User: The target is a Streptomyces barstar (barnase inhibitor) domain-containing protein.

Target sequence: MVIDRGFHEVSSADVPGILDEAARQGVPVFTLSTAGRTDKEAFFKAVRETLPLDPPLGTFRKVWDALSDSLWGGLDELKSPRVVIVWPDARPVAGAEGDFWIALDILRNVAESLAEVRYTGGRPTQVSVYVASASSGGDTALAEG

Starting minibinder: MIHYVRVPGKLSVPASRLPRPMMEIVIKNAKRVEVEEKAPGVYIVRFYDANGKELVEIRRYAQ

All structures and effects on binding described here come from computational prediction, not from experiment.

What does V7->A, in a binder loop, do?

Expert: Predicted binding is essentially unchanged, so the parent, the best design so far, keeps V7. Neither valine nor alanine has a lasting contact with the target. The pose shifts and binder L11 meets target Y119, with no net benefit.

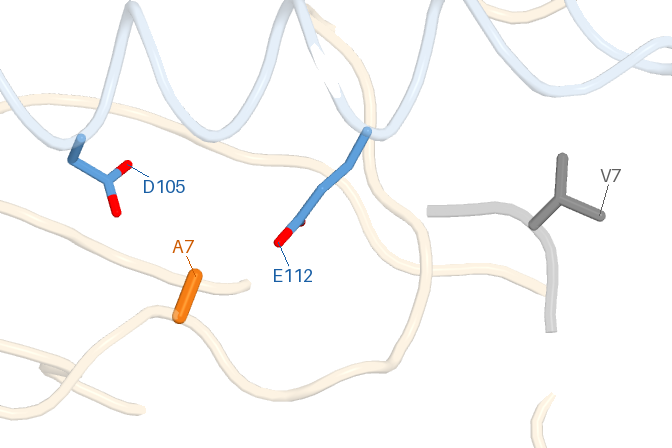
V7->A with target D105 and E112, the old binder laid onto the new pose (old side chain gray, new orange, target residues blue). Only one of the repeated predictions is pictured each time, with dashes for its possible hydrogen bonds; the text goes by what most predictions agree on, which may be fewer bonds.

User: What about V42->I, in strand 4?

Expert: It is predicted to improve binding and joins the parent. Valine rests against target D105, while isoleucine also reaches I102, and binder L11 gains target S113. The extra carbon probably extends the nonpolar contact with this target helix.

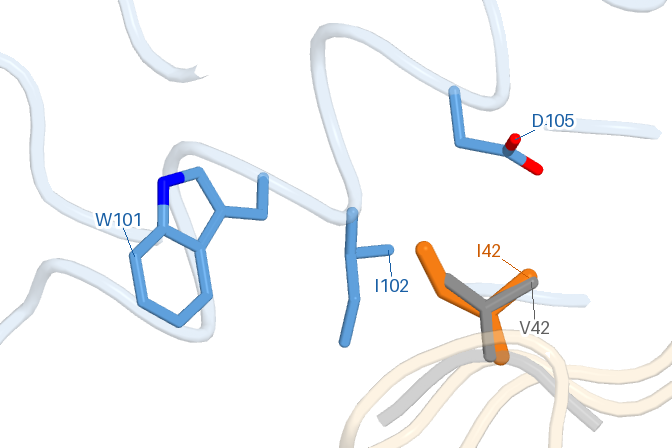
V42->I beside target W101, I102 and D105.

User: How do the loop mutations R17->M and A62->V fare together?

Expert: The calculation strongly disfavors them, and both are dropped. Binder R17 forms a salt bridge with target D69, hydrogen-bonds to the D54 and D69 backbone and leans on W72, whereas binder A62 only grazes target W64 and I102. The variant cannot be placed reliably. Methionine's inability to replace those polar bonds is a plausible cause, but neither mutation is tested alone.

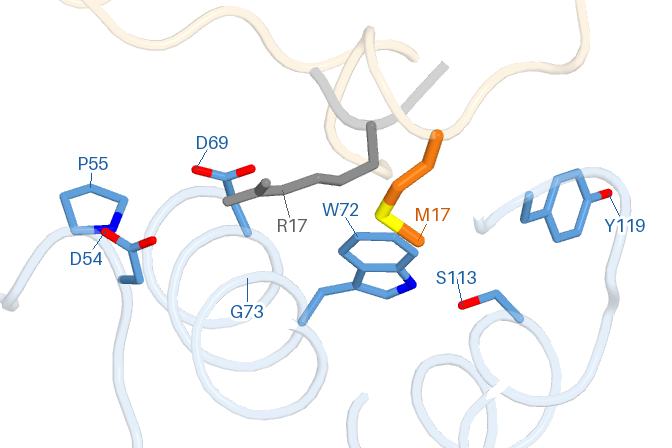
R17->M with target D54, P55, D69, W72, G73, S113 and Y119.

User: And A62->Y by itself?

Expert: That is a predicted loss, so A62 stays. Tyrosine gives up alanine's faint touch on target W64 and I102. Binder Y61 gains contact with target D65, but binder L11, P14 and Q63 lose target S113, S68 and V63, respectively. A bulky ring here may disturb how the binder sits.

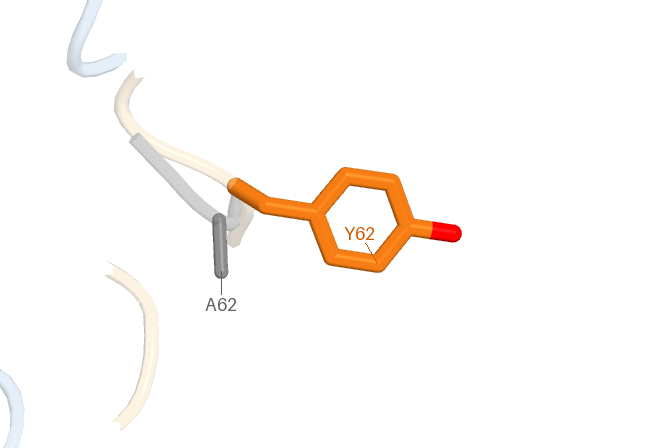
A62->Y, with no target residue near enough to draw.

User: What happens with R60->F in strand 5 plus Q63->N at the C-terminus?

Expert: They are predicted to impair binding greatly, and the parent stands. Binder R60 pairs with the charge of target D65, while Q63 lies against target V63 and W64 and hydrogen-bonds with K40, W64 and D65. No dependable pose emerges for the variant. Removing the positive charge or shortening the amide side chain could each contribute.

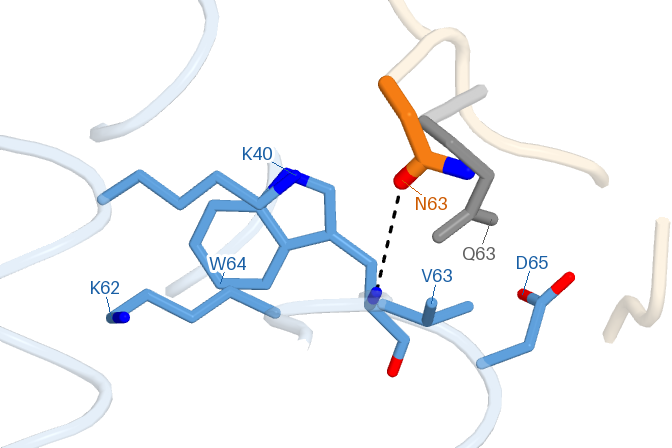
Q63->N with target K40, K62, V63, W64 and D65.

User: What does S16->N, in strand 2, do?

Expert: The calculation is indifferent, and S16 remains. Serine's hydrogen bond to target D69 becomes a simple contact, and binder Q63 loses its hold on target W64. These interactions appear dispensable in this setting.

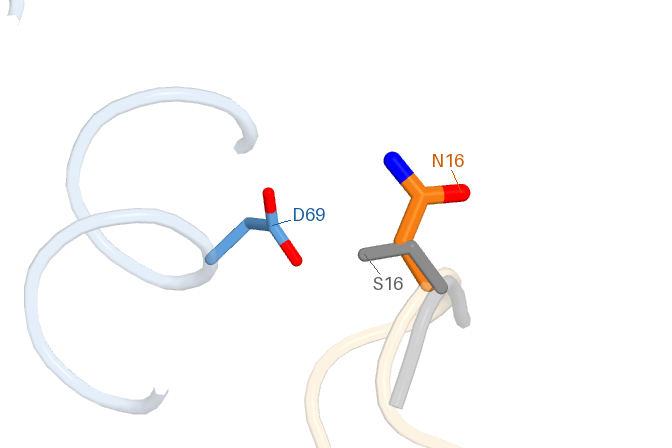
S16->N next to target D69.

User: And P14->N, in the same strand?

Expert: This step is disfavored by the calculation and is discarded. Proline nestles against target S68, D69 and W72, whereas the asparagine variant's placement is uncertain. A polar amide may suit this position less well than a nonpolar side chain.

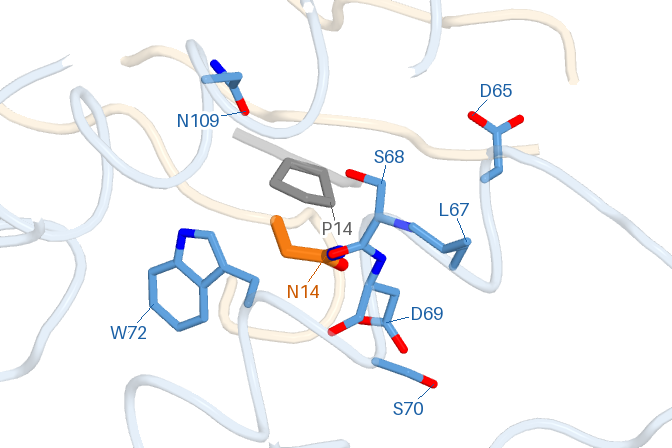
P14->N laid onto the parent's pose, with target D65, L67, S68, D69, S70, W72 and N109.

User: How about P14->L?

Expert: It brings a large predicted gain and becomes the parent. Leucine keeps none of proline's contacts and makes no steady ones of its own, as the binder settles differently. Binder L11 leaves target E112, S113 and E116, while binder P19 meets target W72, V56 meets target Y119, and the L55 backbone hydrogen-bonds to target R118. The benefit probably comes from this rearrangement, though the contacts do not explain why leucine prompts it.

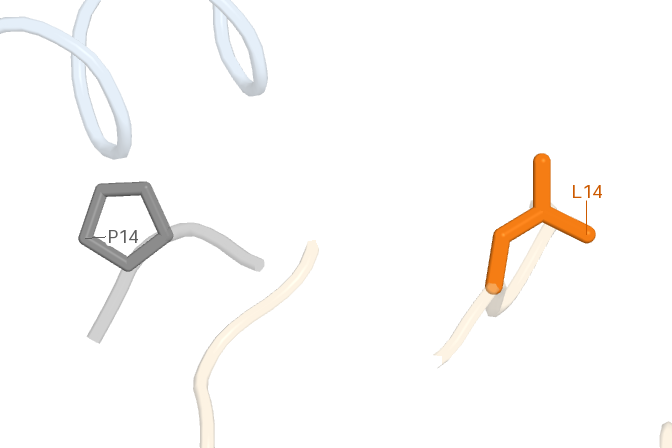
P14->L, the old binder laid onto the new pose, with no target residue within drawing range.

User: What follows from S16->V together with I27->L, in helix 1?

Expert: The pair is favored by the calculation, and both carry forward. Neither position engages the target steadily before or after, but binder R60 recovers its salt bridge with target D65. The effect seems indirect and cannot be assigned to either mutation.

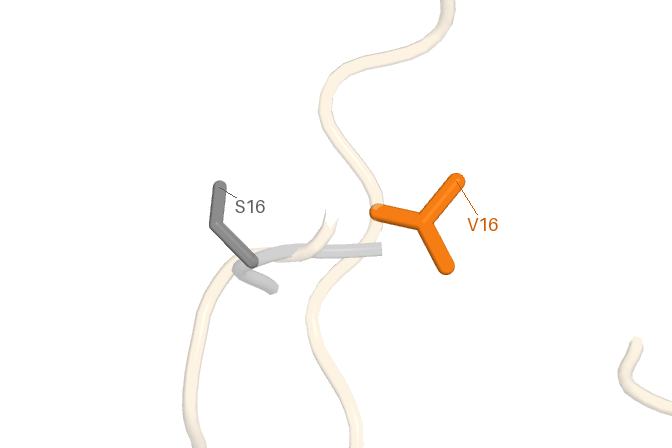
S16->V, the old binder laid onto the new pose, with no target residue close enough to show.

User: What about V56->Y, in strand 5?

Expert: It is predicted to impair binding, so the parent is unchanged. Valine only brushes target R118 and Y119, while tyrosine sits against Y119. Binder M22 gains target R118 but loses W72, an exchange that may cost more than the aromatic contact supplies.

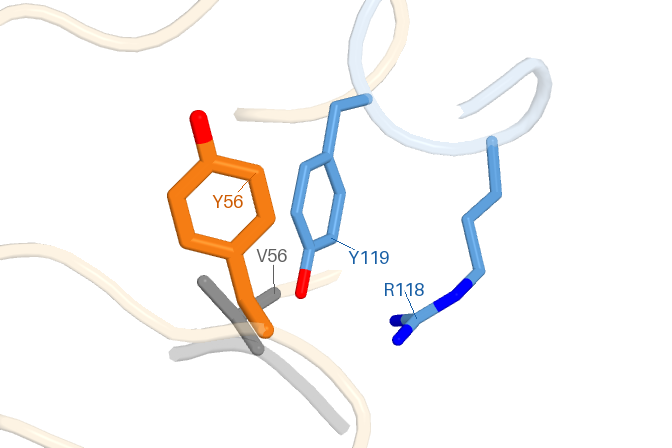
V56->Y beside target R118 and Y119.

User: And the loop mutations P19->L and Q63->F?

Expert: The predicted loss is large, and neither is kept. Leucine touches target W72 as proline does. Glutamine contacts target V63 and W64 and hydrogen-bonds to the W64 backbone, which the phenyl ring cannot do as it merely skims K40 and W64. Binder P21 also loses target T120, and M22 loses target W72, so either mutation could be responsible.

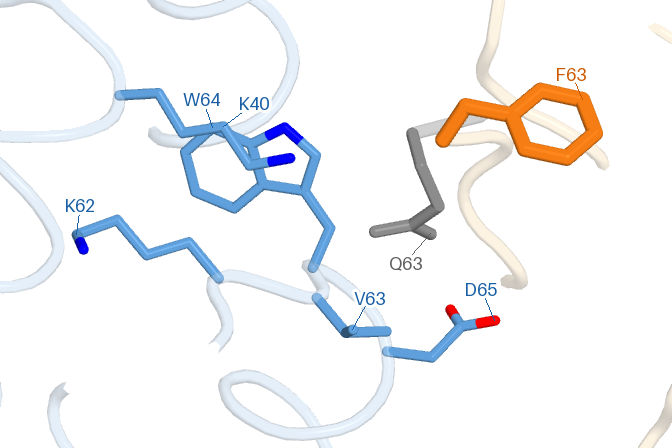
Q63->F with target K40, K62, V63, W64 and D65.

User: How does E57->D, in strand 5, compare?

Expert: Computed binding stays about level, and the parent retains E57. Both residues hydrogen-bond to target Y119 through their backbone, which probably explains why side-chain length matters little. Binder R59 gains a hydrogen bond to target N109, while M22 loses target W72.

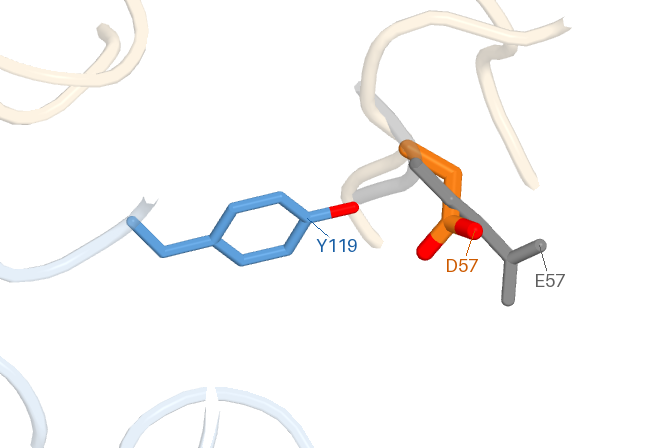
E57->D next to target Y119.

User: What comes of combining H3->I in strand 1, V33->I in strand 3, V56->Y and E57->L?

Expert: Together they are predicted to improve binding, and all enter the parent. Binder positions 3 and 33 remain off the interface. Y56 turns valine's light touch into a firmer contact with target Y119, and L57 preserves the backbone bond to it. Binder R59 gains contact with target D105 and a salt bridge with E112, M22 trades target W72 for R118, and Q63 no longer rests on target W64. Since V56->Y alone is disfavored, the accompanying mutations apparently offset its cost or change its effect.

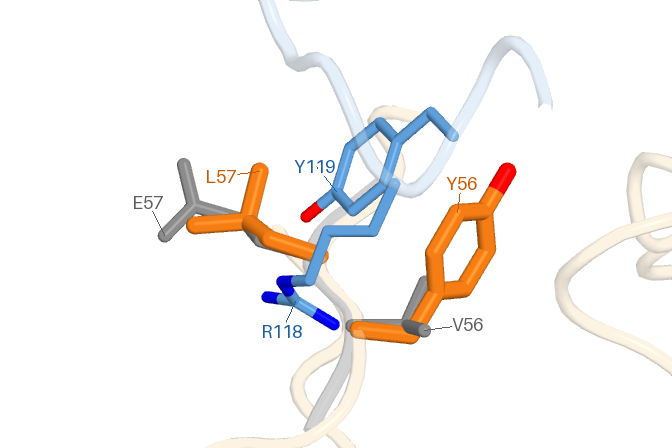
V56->Y and E57->L with target R118 and Y119.

User: What about M22->Q in helix 1, with Y56->H, R60->Q and Y61->F in strand 5?

Expert: This set is heavily disfavored by the calculation and is dropped. In the parent, M22 and Y56 touch target Y119, and R60 forms salt bridges with target D65 and D69. Binder Y61 lies among target W64, I102 and I106 and hydrogen-bonds to D105. The variant has no trustworthy pose, perhaps because nonpolar surface, a positive charge and the Y61 hydroxyl disappear at once.

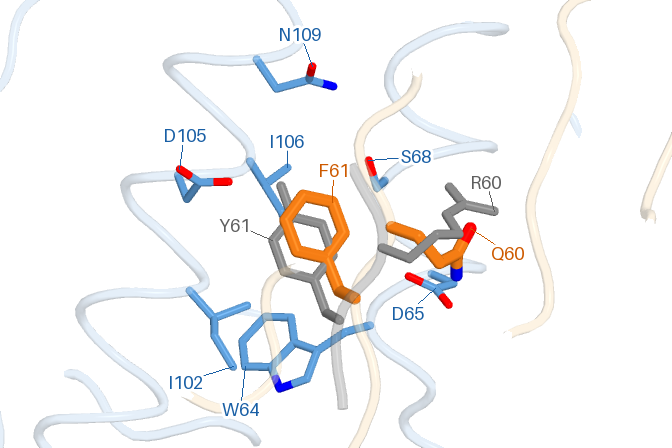
Y61->F and R60->Q laid onto the parent's pose, with target W64, D65, S68, I102, D105, I106 and N109.

User: And S12->L and L18->I in loops, with P21->G in helix 1 and I42->V?

Expert: A large loss is predicted, so the parent holds. Binder positions 12 and 18 have no lasting contacts either way. Glycine forfeits proline's fit against target Y119, T120 and G121, and V42 touches target W101 instead of I102 and D105. The backbone bonds from binder L55 and L57 to target R118 and Y119 vanish. Binder E54 bonds to those residues instead and R17 meets target D69, apparently without compensating. Flexible glycine may loosen this edge, though its role is not isolated.

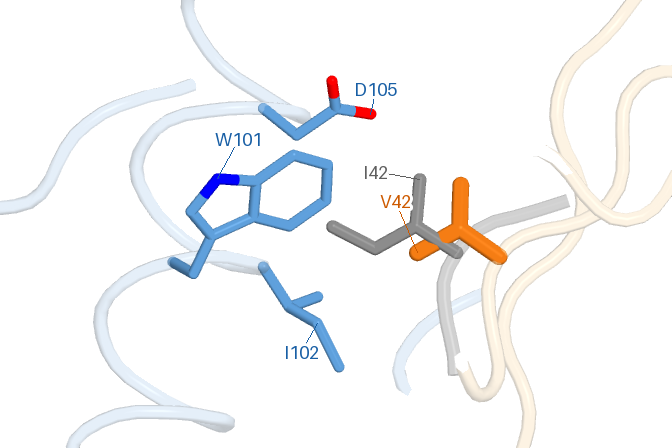
I42->V beside target W101, I102 and D105.

User: What do G9->D, in a loop, and Y56->F do?

Expert: They are predicted to impair binding severely, and neither is adopted. Binder position 9 stays clear of the target, and F56 retains tyrosine's contact with target Y119. Binder P19 loses target W72 and M22 loses target R118, but the contacts do not reveal whether the lost glycine, the added charge or the missing hydroxyl is to blame.

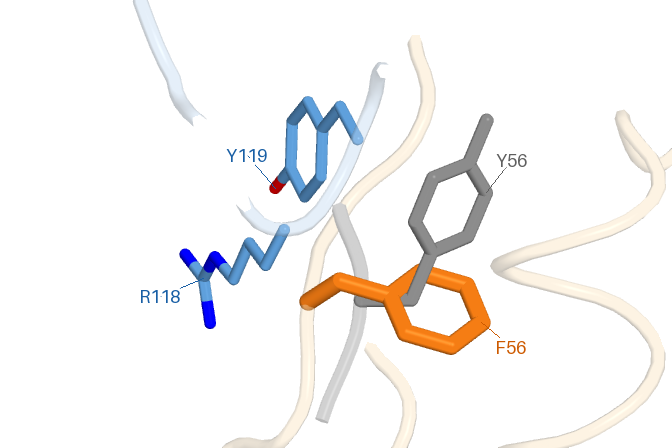
Y56->F with target R118 and Y119.

User: Which design is best overall, and what does this target want?

Expert: The calculation strongly favors the current parent over the start. It carries H3->I, P14->L, S16->V, I27->L, V33->I, V42->I, V56->Y and E57->L, and its interface is modelled with confidence.

Final sequence: MIIYVRVPGKLSVLAVRLPRPMMEIVLKNAKRIEVEEKAPGIYIVRFYDANGKELYLIRRYAQ

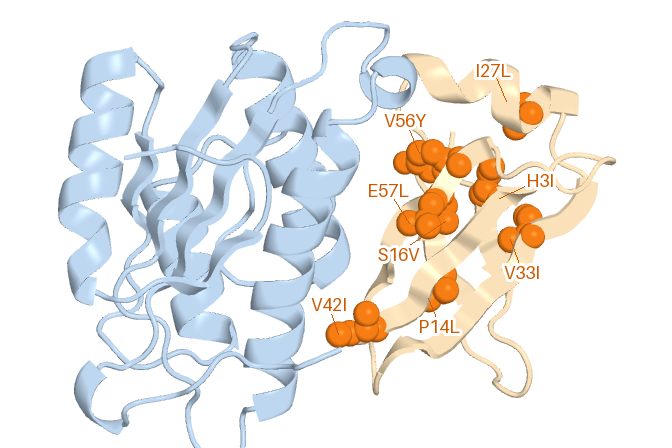
The final complex, with the target pale blue, the binder pale orange and side chains that differ from the start as orange spheres.

The predictions favor an interface built on binder strand 5. Y61 offers a ring to target W64, I102 and I106 and a hydrogen bond to D105. Arginines complement the acidic surface, with R59 facing target D105 and E112, and R60 facing target D65 and D69. Binder positions 55 and 57 hold target R118 and Y119 through backbone bonds, while Y56 is favored only alongside other mutations.

Around that strand, the preferred side chains are mostly nonpolar: binder I42 against target I102, P19 against target W72, and P21 and M22 along target R118 to G121. Binder Q63 adds a polar bond to the target W64 backbone, and L14 seems to help through the pose.

The predictions argue against asparagine at binder position 14 and tyrosine at 62. They also disfavor combinations that replace P19, P21, R60, Y61 or Q63, as well as G9->D with Y56->F, although each mutation's share in those losses remains unresolved.